A nanobody against the RelE endonuclease

The site on RelE, the mRNA-degrading toxin of an actinomycete RelBE toxin-antitoxin system, poses a problem of mixed chemistry. Aliphatic side chains on its helices lie among charged groups, beside a strand with exposed backbone. A binder has to cover the nonpolar surface while finding partners for the polar groups it takes out of water.

Target sequence: MSTPEHGHDEEQRQPYTLTLRRPARRALAEELPLEAAIAVGELLSGDLLTSPRRVGKRLYPPLDHLYSARRGEYRILYEINDHTRTVTVASIRHRRDAYHT

Starting nanobody: QLQLVESGGGLVQPGGSLRLSCEASGFSYIIFLAGWYRQAPGKQRELVAFILLSGRTTYADSVKGRFTISRDNAKNTVYLQMNSLRPEDTAIYYCATLLEDIDNPGTLGRYWGKGTPVTVSS

All structures and changes in binding described here come from a prediction model and its scoring of the interface, with nothing measured experimentally. Residues are numbered sequentially along each chain, without an antibody scheme.

At the start, the nanobody's CDR1 and CDR2 lie mainly against the target's helices, while CDR3 reaches both the helices and the strand carrying Leu18 and Leu20. Each mutant is made from the incumbent, the best design so far, and compared with it.

1. L98V, in CDR3, is inferior by the score. Leu98 rests against the target's Leu18, Leu44 and Ser45, where strand meets helix, and with valine the model cannot place the nanobody confidently. Valine is a carbon shorter and branches next to the backbone, so it probably fills this space less well.

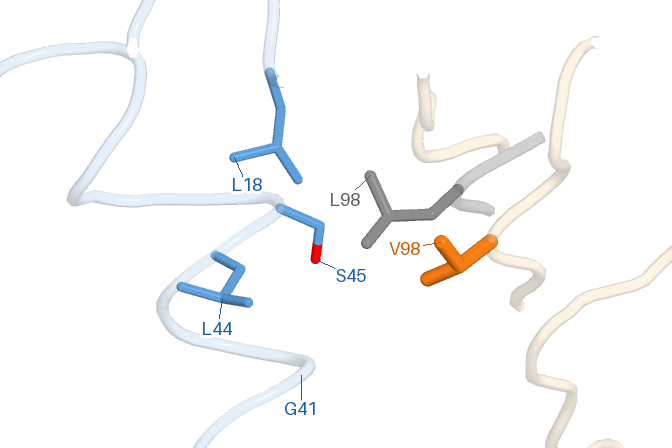
L98V beside target Leu18, Gly41, Leu44 and Ser45, with the old side chain gray, the new one orange and target residues blue. Here and below, any dashes link polar atoms that lie close in one sampled model; the text goes by what most predictions agree on, which may be fewer bonds.

2. T57S, in CDR2, is predicted to boost binding. Threonine and serine both only graze the target's Leu34, so the contacts do not explain why dropping a methyl group while keeping the hydroxyl helps. This mutant becomes the incumbent, and Ser57 is carried forward.

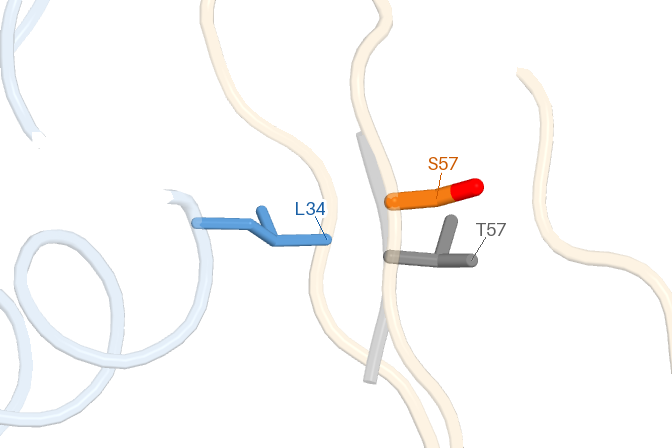
T57S with the target's Leu34.

3. S54N, also in CDR2, leaves the score essentially level. Ser54 makes marginal contact with target Ala29, whereas the longer asparagine donates a hydrogen bond to that residue's backbone. The new bond may only repay the cost of taking both groups away from water. The incumbent keeps serine.

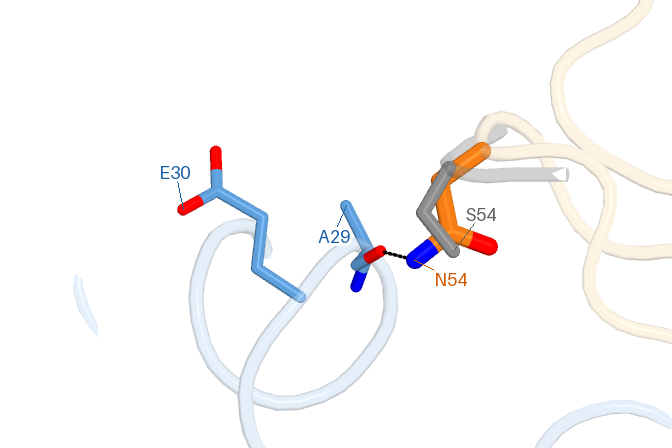
S54N near target Ala29 and Glu30.

4. L33P, in CDR1, is strongly disfavored by the calculation. In the incumbent, Leu33 lies against the target's Leu28; the proline mutant has no reliable binding mode. Proline shortens the nonpolar reach, removes a backbone NH and restricts the chain's geometry, any of which could contribute.

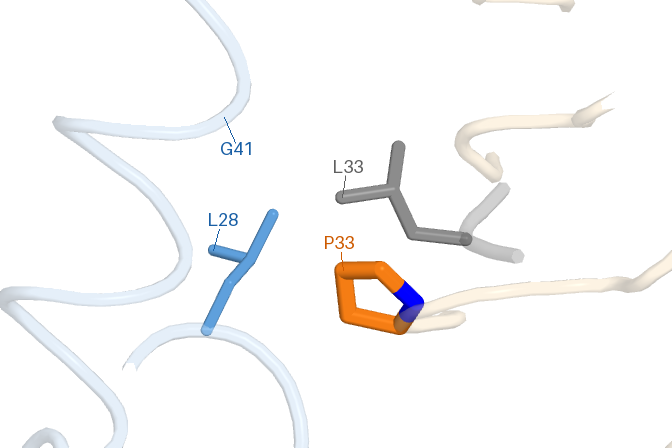
L33P with Leu28 and Gly41 of the target.

5. L108W, in CDR3, is predicted to diminish binding. Leu108 forms a main-chain hydrogen bond with target Leu18 and covers Leu18 and Leu20. Tryptophan retains all of this and also reaches the target's Thr19 and Arg25. The wider contact does not account for the loss, though the large indole may fit awkwardly against the strand.

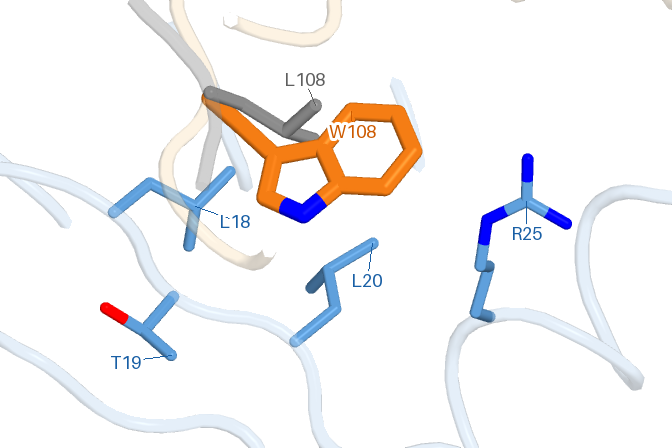
L108W alongside target Leu18, Thr19, Leu20 and Arg25.

6. S57V is disfavored by the calculation. The binder's Ser57 merely brushes target Leu34, yet with valine the docking becomes uncertain. Valine and the original threonine are both beta-branched and both fare worse than serine, which suggests that branching suits this part of CDR2 poorly.

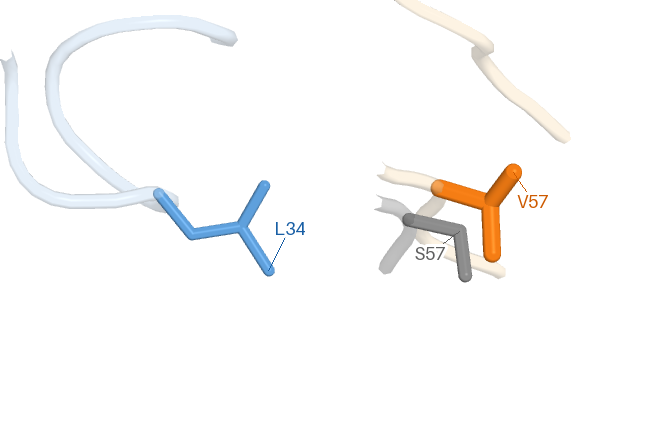
S57V next to target Leu34.

7. E100K, in CDR3, is predicted to diminish binding sharply. Glu100 forms a salt bridge with the target's Arg25, and the lysine mutant yields no dependable complex. Reversing the charge would remove that attraction and put like charges close together, a likely cause of the loss.

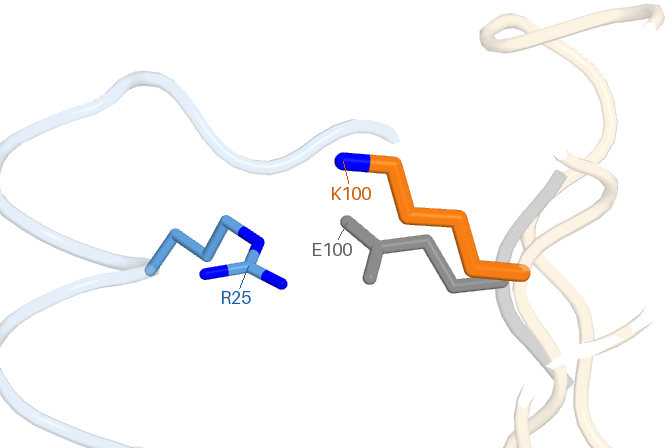
E100K laid onto the incumbent's pose, with target Arg25.

8. F50L, in CDR2, is inferior to the incumbent by the score. The Phe50 ring sits against Ile38 on a target helix, while the placement of the leucine mutant is unresolved. Leucine is also hydrophobic, so the ring's size or flat face probably matters here.

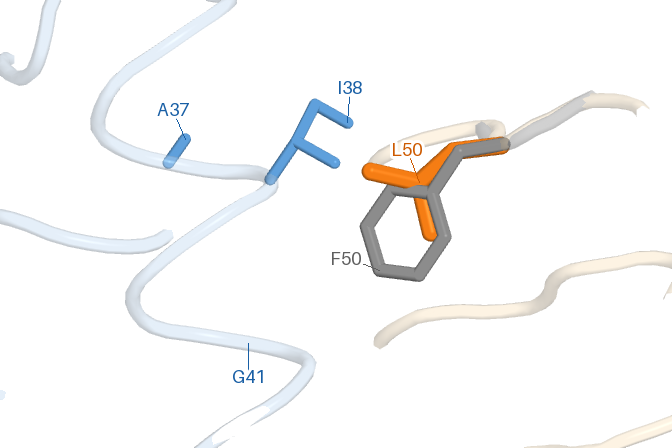
F50L superimposed on the incumbent's pose, with target Ala37, Ile38 and Gly41.

9. With G106E, in CDR3, binding is predicted to diminish. Gly106 is hydrogen-bonded to target Leu20, backbone to backbone, and the model finds no convincing arrangement for the glutamate mutant. Such a close approach may leave little room for a side chain, or may need backbone angles that glycine adopts most easily.

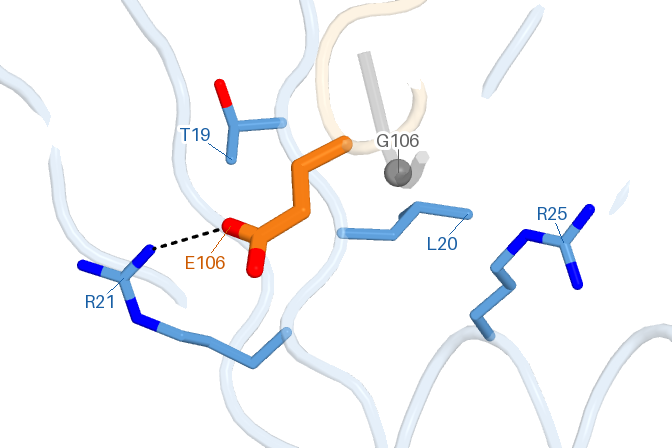
G106E among target Thr19, Leu20, Arg21 and Arg25.

10. L98G is far inferior by the score. It deletes the side chain that meets target Leu18 and Ser45 in the incumbent, and no trustworthy pose remains. The loss is larger than with valine, consistent with a nonpolar space that valine partly fills and glycine leaves empty. Added backbone flexibility could also contribute.

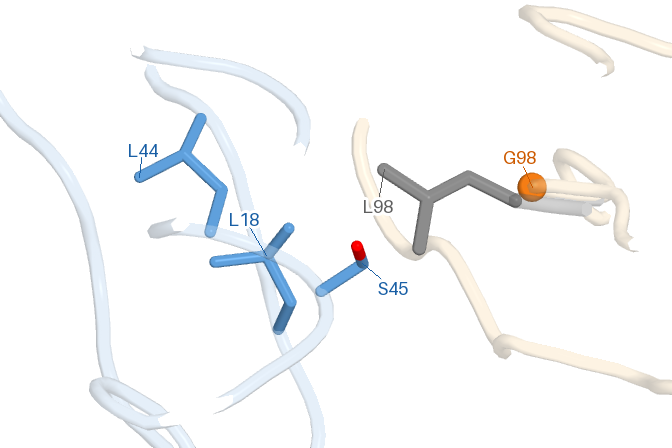
L98G with the target's Leu18, Leu44 and Ser45.

11. S54G makes no appreciable difference to the calculation. Serine's glancing contact with target Ala29 disappears, and glycine has no consistent partner. Together with S54N, this suggests that the side chain at binder position 54 contributes little in this incumbent, which stays unchanged.

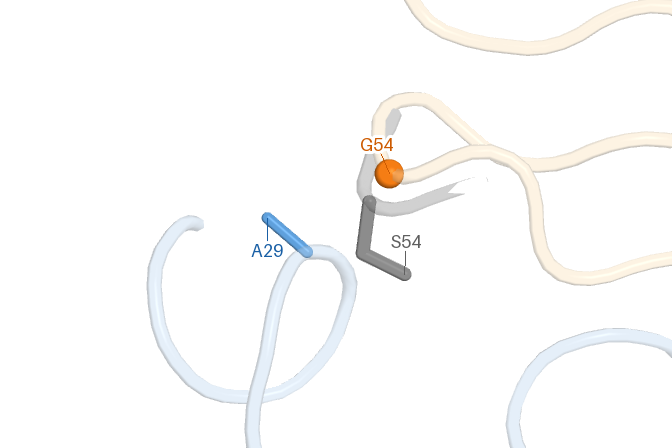
S54G and the target's Ala29.

12. L33R/F50Y is heavily disfavored by the calculation. The binder's Leu33 and Phe50 cover target Leu28 and Ile38 respectively, and the double mutant cannot be positioned with confidence. Both mutations bring polar groups to nonpolar contacts, a charge in one case and a hydroxyl in the other. Burying either could be costly, but their effects cannot be separated.

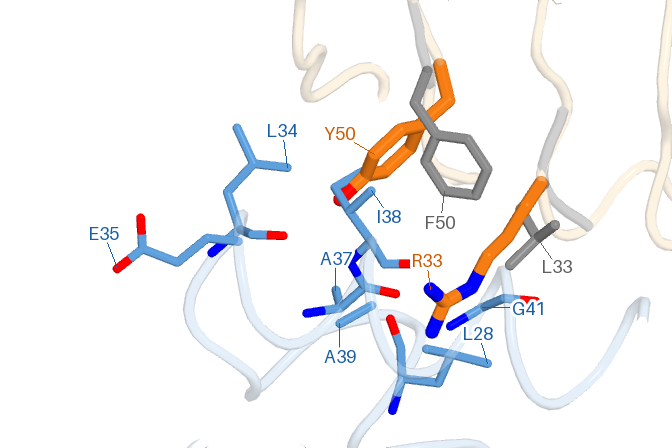
L33R/F50Y laid onto the incumbent's pose, with target residues including Leu28, Leu34, Ile38 and Gly41.

13. G106D is predicted to diminish binding greatly. Where glycine pairs with the backbone of target Leu20, aspartate leaves the complex poorly defined. Both acidic replacements lose ground despite the nearby target Arg25, so crowding or backbone strain seems to outweigh any charge attraction. Neutral side chains are untested here.

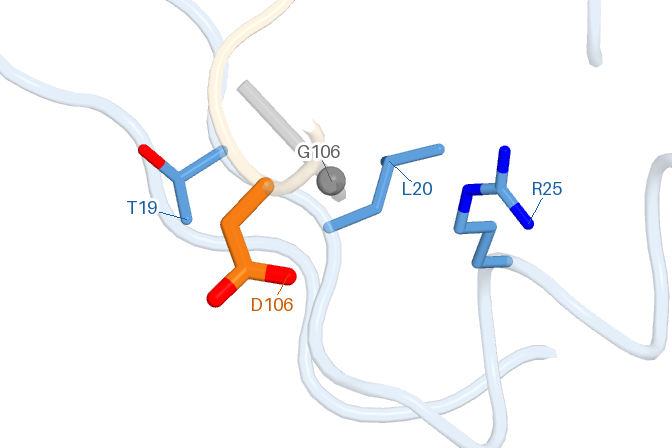
G106D beside target Thr19, Leu20 and Arg25.

14. L108F is superior by the score. Phenylalanine preserves the main-chain bond to target Leu18 and the packing against Leu18 and Leu20, and adds contact with Arg25. An aromatic face can lie favorably along an arginine, but tryptophan also reaches Arg25 and loses, so the fit of the smaller ring is probably what counts. Phe108 joins Ser57 in the incumbent.

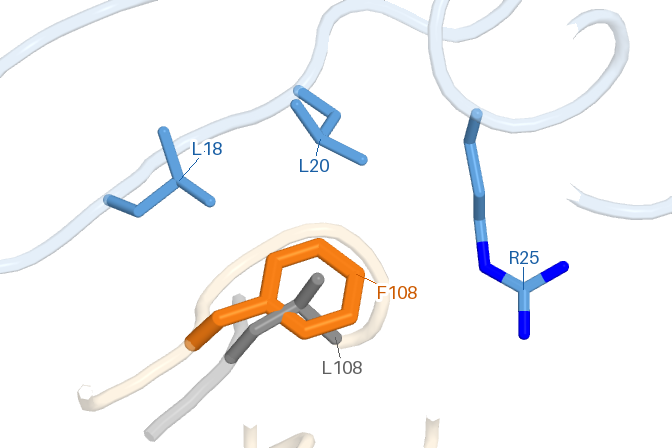
L108F with target Leu18, Leu20 and Arg25.

15. S54P/L98Y is markedly inferior by the score. In the incumbent, Ser54 skims target Ala29 and Leu98 nestles against Leu18, Leu44 and Ser45; the mutant's contacts cannot be assigned reliably. Tyrosine may be too large or polar for leucine's place, and proline may distort CDR2, but neither is tested alone.

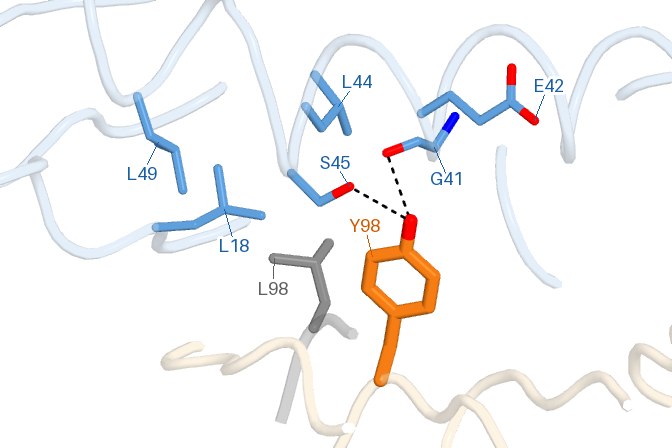
L98Y amid target Leu18, Gly41, Glu42, Leu44, Ser45 and Leu49.

16. For L98I/E100K, binding is predicted to diminish steeply. The mutations alter both the packing against target Leu18, Leu44 and Ser45 and the salt bridge to Arg25, and the model settles on no credible orientation. E100K alone causes a large loss in an earlier incumbent and could suffice here, so little can be learned about isoleucine.

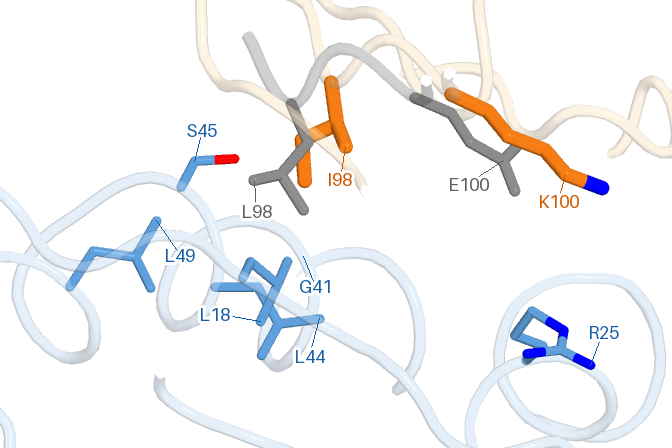
L98I/E100K with target residues including Leu18, Arg25, Leu44 and Ser45.

17. L98S/F108I is strongly disfavored by the calculation. The binder's Leu98 and Phe108 both touch target Leu18, and between them cover Leu20, Arg25, Leu44 and Ser45. With a small polar residue and a branched aliphatic one in their places, the binding mode is uncertain. Thinning this shared hydrophobic patch is a plausible cause, though each mutation's share is unknown.

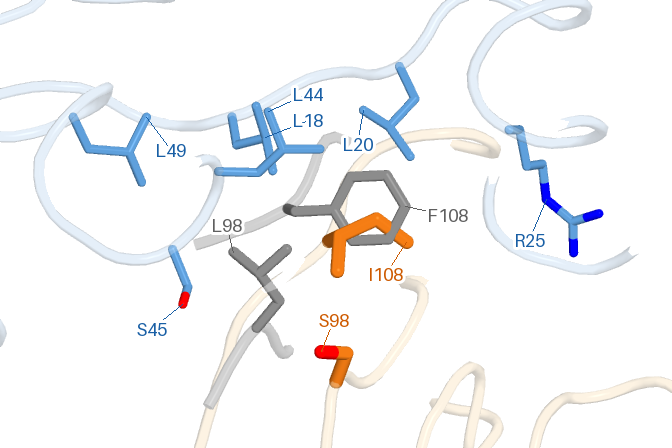
L98S/F108I with target Leu18, Leu20, Arg25, Leu44, Ser45 and Leu49.

18. L53S/S54N, in CDR2, is predicted to boost binding substantially. Beforehand, Leu53 just reaches target Arg25 and Ser54 just reaches Ala29. Afterward, both new residues lightly touch Ala29, and the binder's Phe32 loses its packing against it. These contacts do not explain the gain. Replacing a poorly buried leucine with a polar residue may help, and S54N alone is neutral in an earlier incumbent, but L53S is never tested separately. The pair takes the credit and is carried forward.

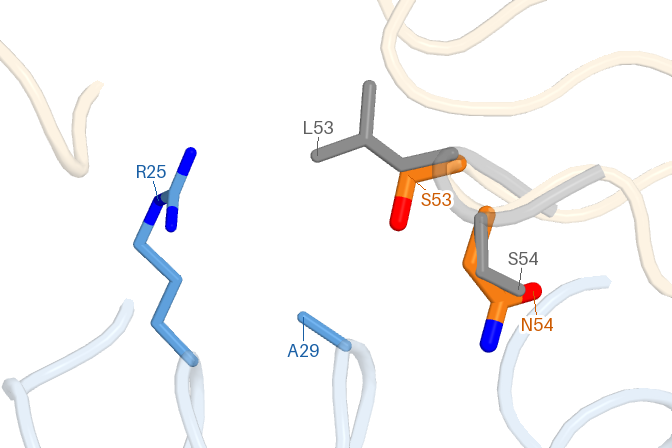
L53S/S54N near the target's Arg25 and Ala29.

19. F108L, which restores the starting residue, is far inferior by the score. Leucine keeps the backbone bond to target Leu18 and the packing against Leu18 and Leu20, but loses Arg25. Elsewhere, the binder's Phe32 regains target Ala29, while its Phe50 parts from target Glu42 and its Arg110 from target Pro15 and Leu49. The ring therefore seems to influence how the whole nanobody sits, and Phe108 stays.

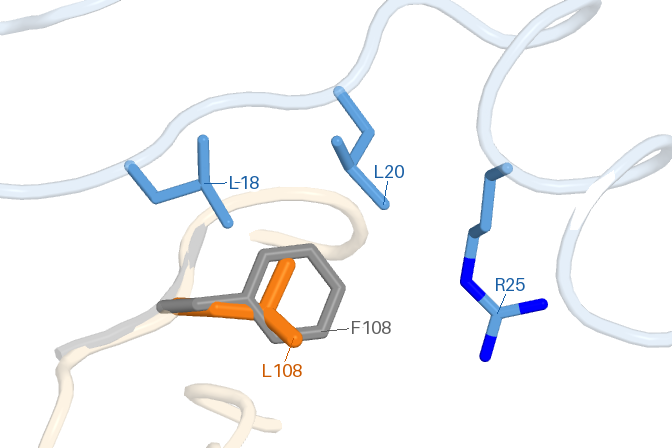
F108L beside Leu18, Leu20 and Arg25 of the target.

The best design overall is mutant 18, which carries L53S/S54N/T57S/L108F. It is far superior to the starting nanobody by the score, and its interface is predicted with confidence.

Final sequence: QLQLVESGGGLVQPGGSLRLSCEASGFSYIIFLAGWYRQAPGKQRELVAFILSNGRSTYADSVKGRFTISRDNAKNTVYLQMNSLRPEDTAIYYCATLLEDIDNPGTFGRYWGKGTPVTVSS

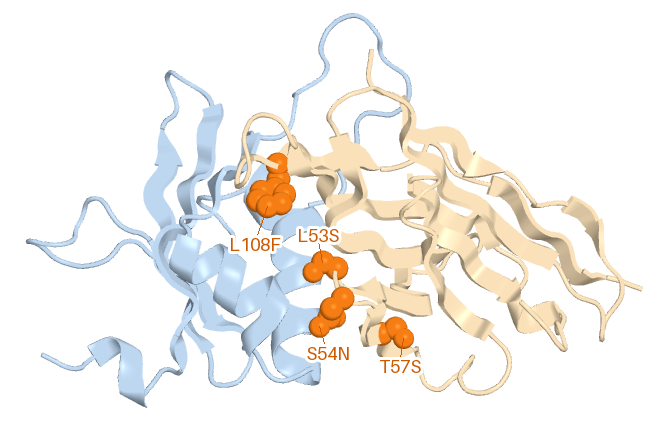
The final complex, with the target pale blue, the binder pale orange and side chains that differ from the start as orange spheres.

On this target, the predictions favor a CDR3 that pairs with the exposed strand and covers the nonpolar surface beside it. The binder's Gly106 and Phe108 make the backbone bonds to target Leu20 and Leu18. Position 108 does best with phenylalanine, ahead of both leucine and tryptophan, and position 98 does better with leucine than with valine or glycine. Glu100 supplies the negative charge opposite target Arg25.

Along the helices, the calculation favors hydrophobic Leu33 and aromatic Phe50 on the binder, against target Leu28 and Ile38. At the margin of CDR2 it prefers small polar residues: Ser53 together with Asn54, and unbranched Ser57. The final model also has hydrogen bonds from binder Tyr37 to target Glu42, and from binder Arg56, Arg110 and Trp112 to the target's backbone, although no mutant tests their importance.

The predictions argue against a positive charge at binder position 100, acidic side chains at 106, proline at 33 and smaller side chains at 50 or 98. They also disfavor adding polar groups at 33 and 50 together. Added contact alone does not ensure better predicted binding: the favored design matches side-chain size to the nonpolar surface while keeping the strand pairing and the salt bridge intact.